The target was a DUF6879 domain-containing protein from Streptosporangiales.

Target sequence: MLSAEEYLDDFWPEFRKIDGVFWKLERVQGFHESRAPARESDWDRSVKLIGDGRPVRRFPCRRIRVVERPVTPYLRWEMHVLALRGGSAEQVRVLDAAEVLDLEGSRRLPELVVLGTTVMYEVTYDSRGAHSGARRIDDPEVIDACRGELDKLFAMGEDLRTYYEREIVPLPAPRTPV

Starting binder: MLKIFKKETDFNPKTYEEQMRVLLDVIEKMKEYLDENEEEDEEVEEVEDLLELVDFHIFSSDFKILLKWIYRL

Predicted structure:
């Protein structure tokens, strides 16, 4: 078990030598109540700075975002950022939580980060939703099996642009004075 | 250690809103640095990698944790 800071220290060199697809599986619907900006100026700035991506990454990036209904303020913010990035930064697909109920059973899908073929992390959160650390996994057979399951989930997913246009754009943005 | 952060005093923002604004300032500085430095040297590559690391973790880690980690570099 790595602490949150140990995880970032471990992640950094592995990220720099990644061989293959970067995967991210996101299941949590928010952190510490909400981290969505409340002020319109913070919202606009954050979406622009975080969302306005750099040129095509040096490796394929795929994100699977599991969403619950109703969409939280955090997810609304995240979706605006991800939509602005476009497909050049990463391929994002959305899964309704109802579509994974049978797979989850009594335990939610984990928060996963997979760095190609050599290392993956289960990112952990405490009871208040704060990032507490990660479990490092470097068994090639486990990673390979996990990548296979992520391929299946990704294939089930809806393209981010399609989901965003239908479910997010109609929702009002936060309208708090600056 | 990246020079663009090292000379600042430790900043300990108290609210997540302040933490977010400081993190956005750091992101903006990294982007400005990269826009001004198109050379392919080791420092430019490190800033590019750092920006990507922050980018991947902004939706999974706390702003305070990211800031503390970045400052320590």
């Amino acid at each position: 078990m790595l602490s949150a800071e140990e995880y970032l220290d471990d992640f950094w060199p592995e990220f720099r030598k990644i061989d293959g697809v970067f995967w991210k599986l996101e299941r949590v619907q928010g952190f510490h109540e909400s981290r969505a900006p409340a002020r319109e100026s913070d919202w606009d700035r954050s979406v622009k700075l975080i969302g306005d991506g750099r040129p095509v990454r040096r490796f394929p990036c795929r994100r699977i975002r599991v969403v619950e209904r109703p969409v939280t303020p955090y997810l609304r913010w995240e979706m605006h950022v991800l939509a602005l990035r476009g497909g050049s930064a990463e391929q994002v697909r959305v899964l309704d939580a109802a579509e994974v109920l049978d797979l989850e059973g009594s335990r939610r899908l984990p928060e996963l980060v997979v760095l190609g073929t050599t290392v993956m992390y289960e990112v952990t959160y405490d009871s208040r939703g704060a990032h507490s650390g990660a479990r490092r996994i470097d068994d090639p057979e486990v990673i390979d099996a996990c990548r296979g399951e992520l391929d299946k989930l990704f294939a089930m997913g809806e393209d981010l642009r399609t989901y965003y246009e239908r479910e997010i754009v109609p929702l009002p943005a936060p309208r708090t004075p600056v | 250690m990246l020079k663009i952060f090292k000379k600042e005093t430790d900043f300990n923002p108290k609210t997540y809103e302040e933490q977010m604004r400081v993190l956005l300032d750091v992101i903006e500085k990294m982007k400005e640095y990269l826009d001004e430095n198109e050379e392919e040297d080791e420092e430019v590559e490190e800033v590019e990698d750092l920006l990507e690391l922050v980018d991947f973790h902004i939706f999974s880690s706390d702003f305070k944790i990211l800031l503390k980690w970045i400052y320590r570099l």

Every structure and effect described here came from computational prediction, and none was tested in an experiment.

We began with I58V in the binder's third helix, which likely made binding neither tighter nor looser than in the parent, the best design so far. Isoleucine had rested against the target's Ile50, whereas valine, one carbon smaller, only grazed it. That contact apparently mattered little, and Ile58 stayed.

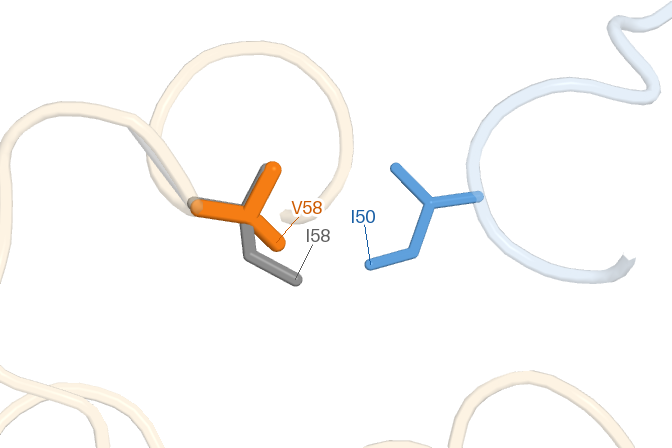
I58V beside the target's Ile50, with the old side chain gray, the new one orange and target residues blue. These views use one predicted model apiece and draw its polar contacts as dashes; a bond that most other predictions lack is treated as absent in the text.

As for the neighboring swap, F59E, the binder ended up with about the same predicted affinity. Phenylalanine had lain against the target's Tyr74, Trp77, Glu78 and Val81. Glutamate instead formed salt bridges with the target's Lys24 and Arg63, though close to its acidic Glu26 and Glu78. Charge pairing may have compensated for the lost packing. Phe59 stayed.

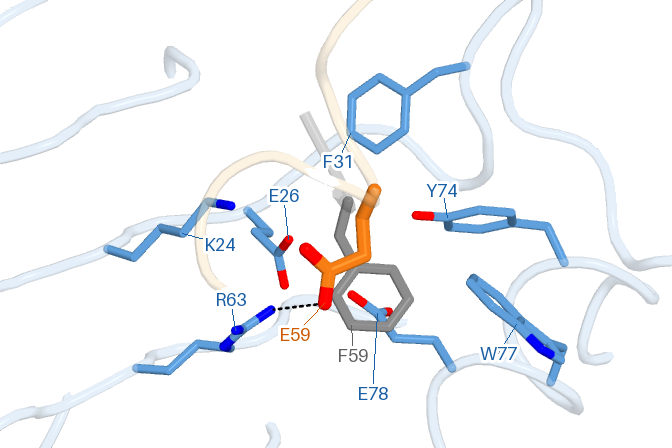
F59E with the target's Lys24, Glu26, Arg63, Tyr74, Trp77 and Glu78.

Next came mutant Y16K, in the second helix; predicted target binding was preserved. Tyrosine had leaned on the target's Arg35 and hydrogen-bonded to its Ala36 backbone. Lysine lay along the target's Glu33 without forming a salt bridge, seemingly an even trade, and was not kept.

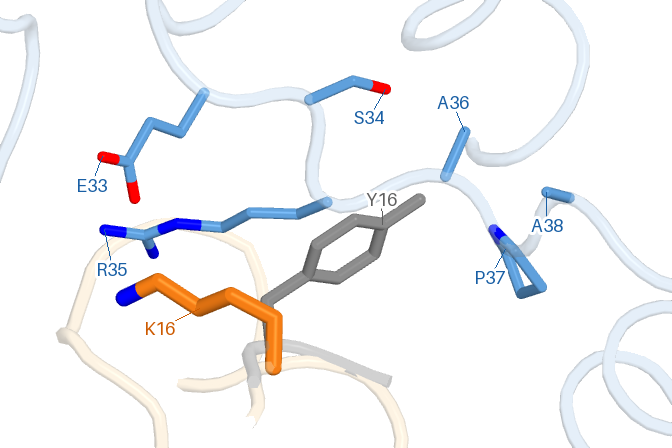
Y16K beside the target's loop from Glu33 to Ala38.

L24E and R72E together likely made a looser binder than the parent. In the second helix, Leu24 had nestled among the target's Arg45, Ser46, Leu49 and Ile50; glutamate paired with Arg45 but lost Ser46 and Ile50. In the fourth, Glu72 gave up arginine's salt bridge to the target's Asp9. Either loss could have been responsible, and both swaps were dropped.

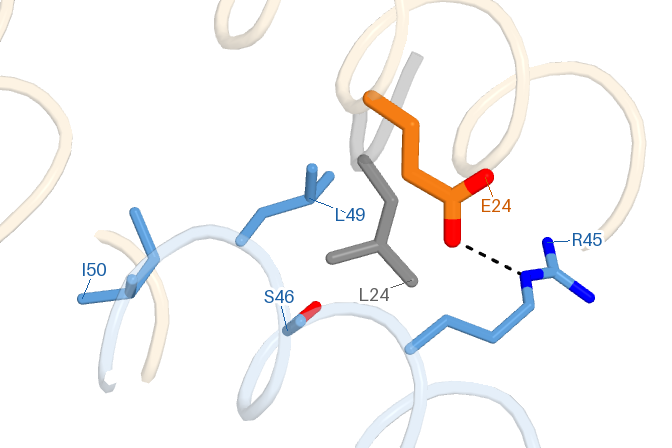
L24E with the target's Arg45, Ser46, Leu49 and Ile50.

With L24R and F59Y, the binder ended up binding worse in the model. Arg24 still touched the target's Leu49 but brought positive charge near its Arg45. Tyr59 kept the target's Trp77 and Val81 and added a hydrogen bond to its Arg85. Both steps that replaced Leu24 had cost affinity in the predictions, hinting at a hydrophobic preference, though neither isolated it. The parent stood.

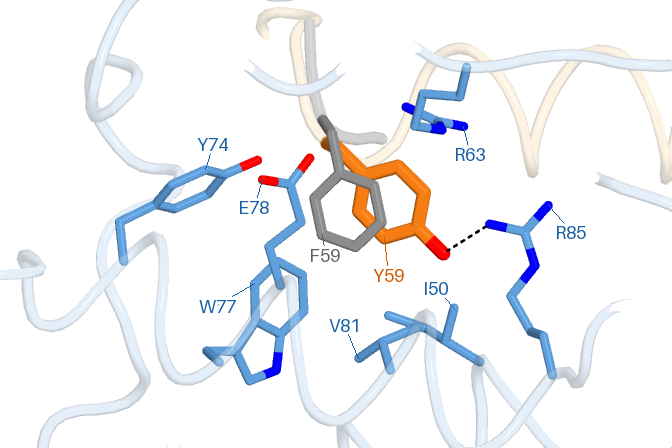
F59Y with the target's Arg63, Tyr74, Trp77, Val81 and Arg85.

In mutant Y16H, computed binding was maintained. Histidine replaced tyrosine's backbone hydrogen bond to the target's Ala36 with bonds to the backbone of its Ser34 and Arg35. The smaller polar ring seemed to serve this loop equally well, and Tyr16 remained.

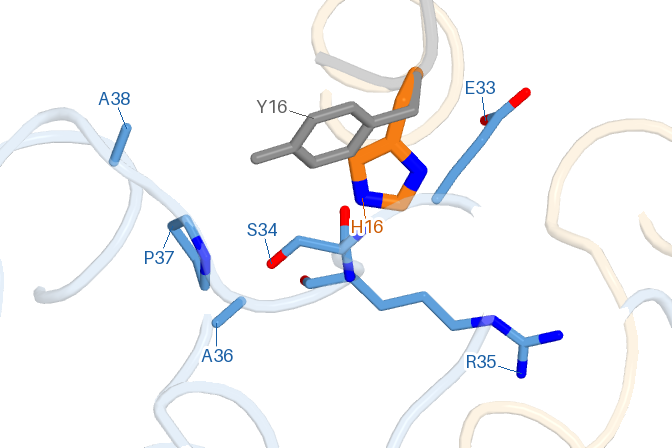
Y16H with the target's Ser34, Arg35 and Ala36.

D55K, in the third helix, likely made the binder tighter than its parent. Aspartate had formed salt bridges with the target's Arg57 and Arg85. Lysine surrendered those and sat near the like-charged Arg85, but it packed against the target's Ile50 and hydrogen-bonded to the backbone of its Leu49 and Asp52. The binder's Ile27 also gained contact with that Leu49. A longer side chain may have fitted here better than a short acid. This became the parent.

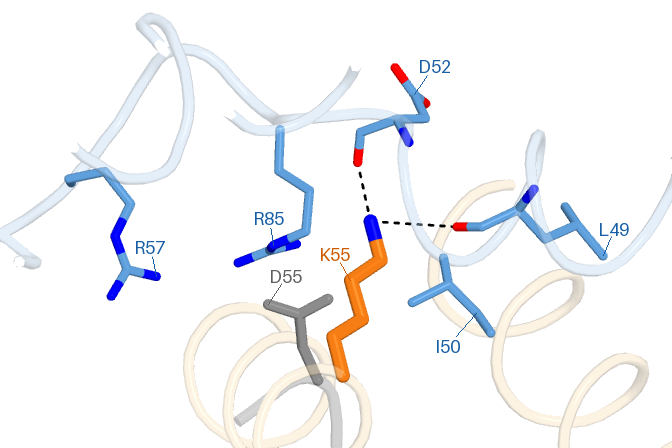
D55K with the target's Leu49, Ile50, Asp52, Arg57 and Arg85.

As for R21H, in the second helix, the binder was predicted to bind about as well as before. Arginine had paired with the target's Asp42 while lying near its Arg39. Histidine hydrogen-bonded to Asp42 and avoided the repulsion, perhaps balancing the lost salt bridge. Arg21 stayed.

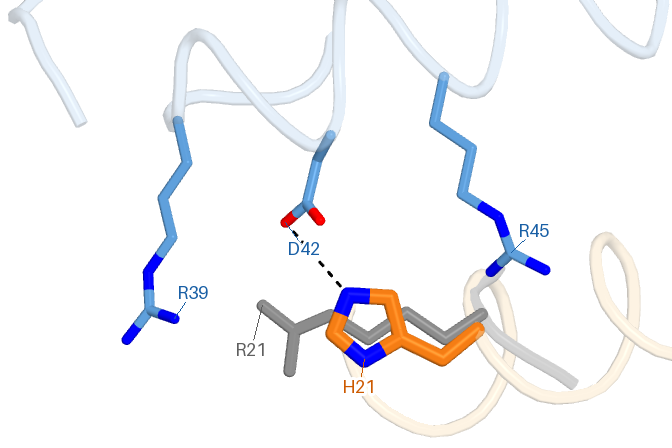
R21H with the target's Arg39 and Asp42.

One residue earlier came mutant M20K; modelled binding was diminished. Methionine had fitted against the target's Pro37 and Trp77, while lysine lost the tryptophan and only brushed the proline. Those rings probably suited a flexible, uncharged side chain better than one whose charged tip needs water. We kept Met20.

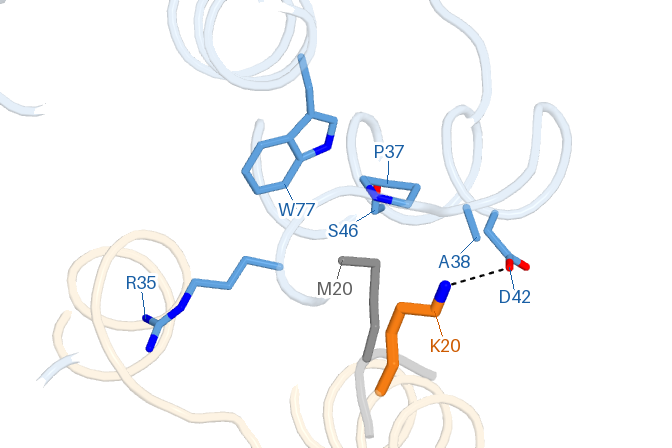
M20K with the target's Pro37, Ala38, Asp42 and Trp77.

D25E, on the same helix, likely left the binder neither tighter nor looser. Aspartate had formed a salt bridge with the target's Arg45, which the longer glutamate scarcely contacted. That bridge seemed dispensable, perhaps because the binder's Glu28 also paired with Arg45. The parent was unchanged.

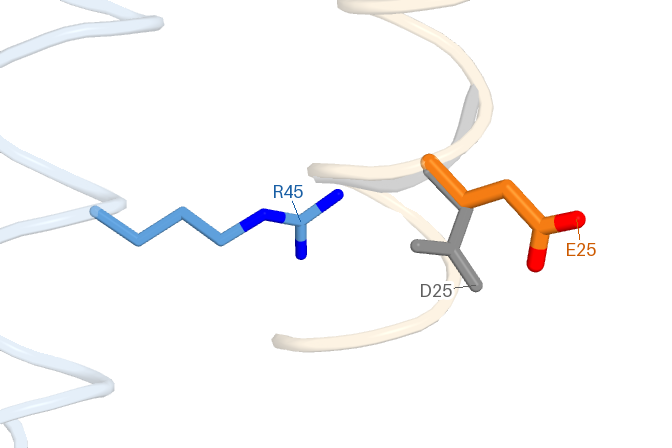
D25E beside the target's Arg45.

With L53F, in the third helix, the binder ended up binding better by prediction. Leucine had touched the target's Phe11, Trp12 and Phe15; phenylalanine kept these and reached its Leu8 too. The larger ring plausibly filled this aromatic patch more completely, even though the binder's His57 and Phe59 lost hydrogen bonds. Phe53 joined Lys55 in the new parent.

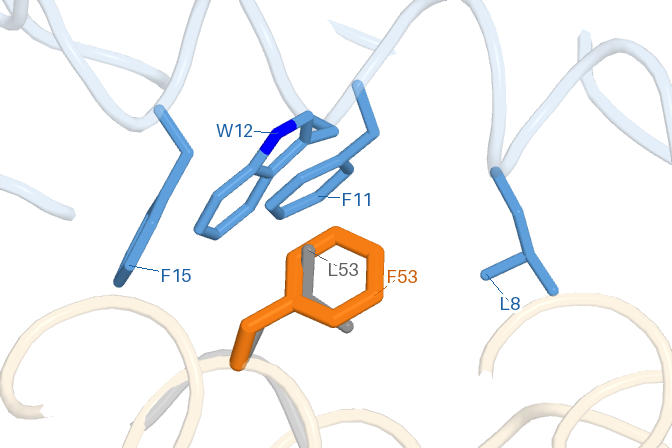
L53F with the target's Leu8, Phe11, Trp12 and Phe15.

In the double mutant E46K and K55L, both in the third helix, expected binding was preserved. Lys46 lay against the target's Trp12 and Arg16, as glutamate had. Leu55 lost lysine's backbone hydrogen bonds and its repulsion with the target's Arg85, but still met its Ile50. This suggested that packing mattered more than positive charge at position 55, although the swaps could have offset each other. Neither was kept.

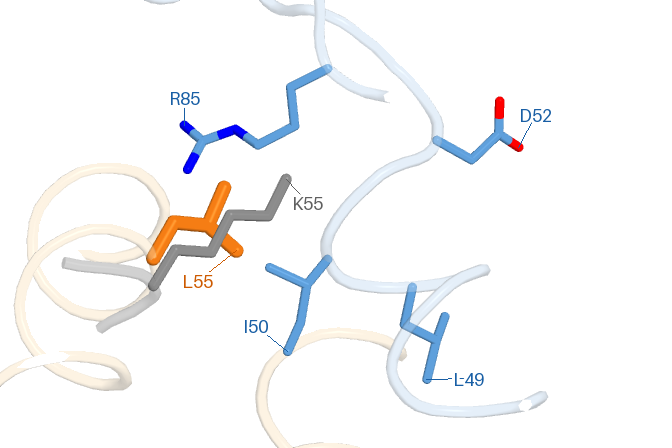
K55L with the target's Leu49, Ile50, Asp52 and Arg85.

K31Q with I58V likely gave a binder no tighter or looser than the parent. In the second helix, glutamine exchanged Lys31's salt bridge to the target's Asp52 for a hydrogen bond to its Leu49 backbone. Val58 again withdrew from the target's Ile50. Both positions seemed tolerant, and the parent stood.

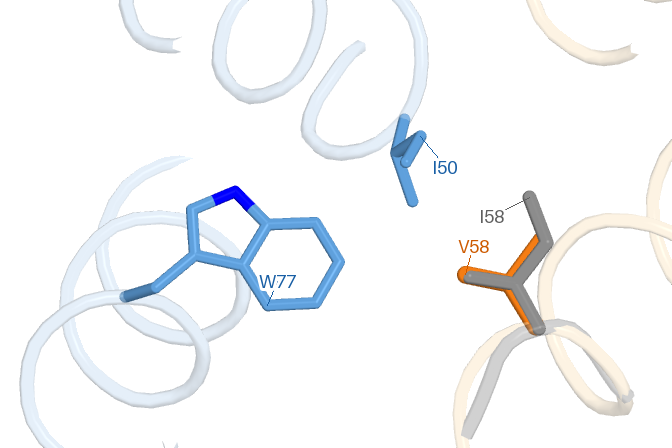
I58V with the target's Ile50 and Trp77.

As for S60T, at the end of the third helix, predicted binding ended up much as before. Serine had made a backbone hydrogen bond with the target's Arg35, while threonine, with its extra methyl, rested on the target's His131 instead. The swap was not adopted at this step.

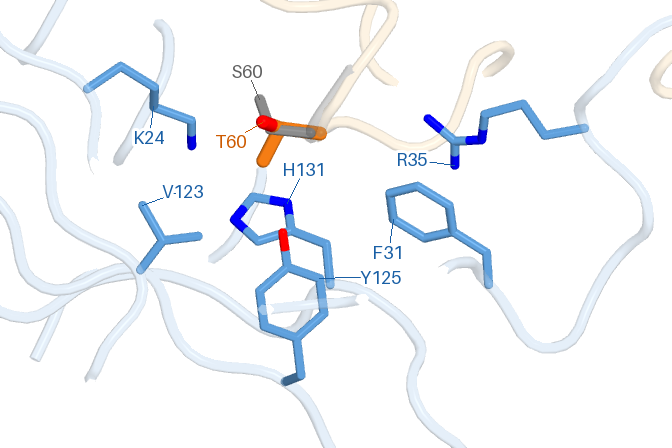
S60T with the target's Arg35, Tyr125 and His131.

Then came mutant F56I, in the third helix; computed binding held steady. Phenylalanine had contacted the target's Phe11, Phe22, Lys24 and Val113, and isoleucine met only its Phe15 and Phe22. Staying hydrophobic may have sufficed, though the contacts did not explain why the smaller footprint cost nothing. Phe56 stayed.

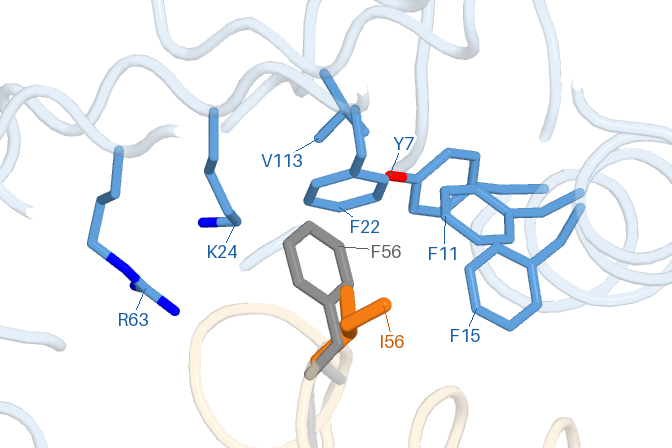
F56I with the target's Phe11, Phe15, Phe22, Lys24 and Val113.

Y16R with S60T likely made a tighter binder than the parent. Tyr16 had by now been resting on the target's Glu33 and Ser34; arginine lay along Glu33 and formed the salt bridge that lysine had not. Thr60 again touched the target's His131. Since S60T alone had made little difference to this same parent, arginine was the probable source of the gain, though it was never tried alone. Both swaps were carried forward.

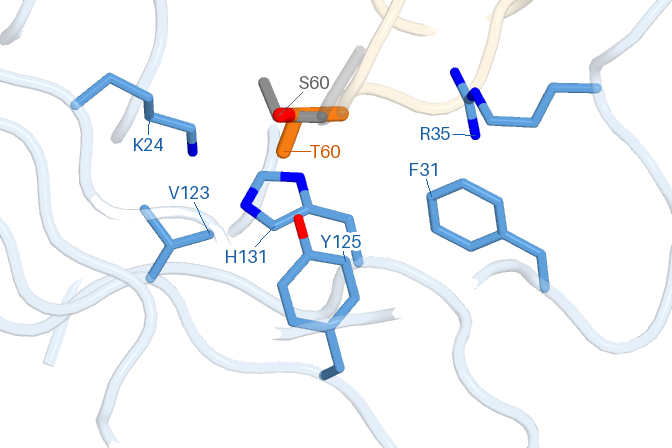
S60T with the target's Arg35, Tyr125 and His131.

With R16K and K31P, the binder ended up binding worse in the prediction. Lys16 lost the salt bridge to the target's Glu33 and hardly reached that loop. Pro31 lost the bridge to the target's Asp52, and the binder's nearby Leu34 came away from the target's Arg54. Proline cannot donate a backbone hydrogen bond and may also have disturbed the second helix. The two effects could not be separated, and neither swap was kept.

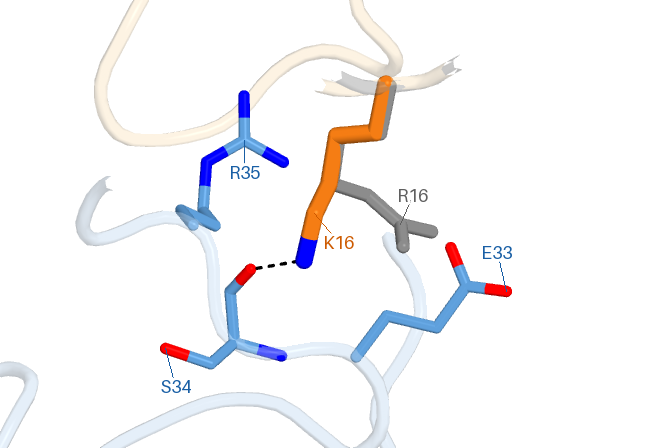
R16K with the target's Glu33, Ser34 and Arg35.

The best design overall carried Y16R, L53F, D55K and S60T. It was predicted to bind far better than the starting binder, with a confidently modelled interface.

Final binder: MLKIFKKETDFNPKTREEQMRVLLDVIEKMKEYLDENEEEDEEVEEVEDLLEFVKFHIFTSDFKILLKWIYRL

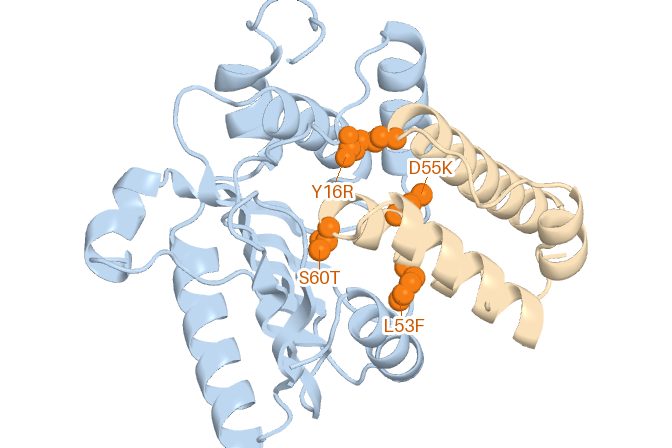
The whole final complex, with the target pale blue, the binder pale orange and the side chains that differ from the start as orange spheres.

So what did this target want? The predictions favored hydrophobic packing, led by an aromatic ring at binder position 53 against the target's Leu8, Phe11, Trp12 and Phe15. They favored methionine at 20 against the target's Pro37 and Trp77, and probably leucine at 24 against its Leu49 and Ile50. At 55 they preferred a side chain able to reach that Ile50, lysine or perhaps leucine, over aspartate and its salt bridges. At 16, arginine paired with the target's Glu33 appeared the best choice.

Binder positions 21, 25, 56, 58 and 60 accepted the substitutions tried, and 59 even took glutamate. The predictions argued against lysine at 20 and, less certainly because the swaps came in pairs, against a charge at 24, an acid at 72 near the target's Asp9, and proline within the second helix.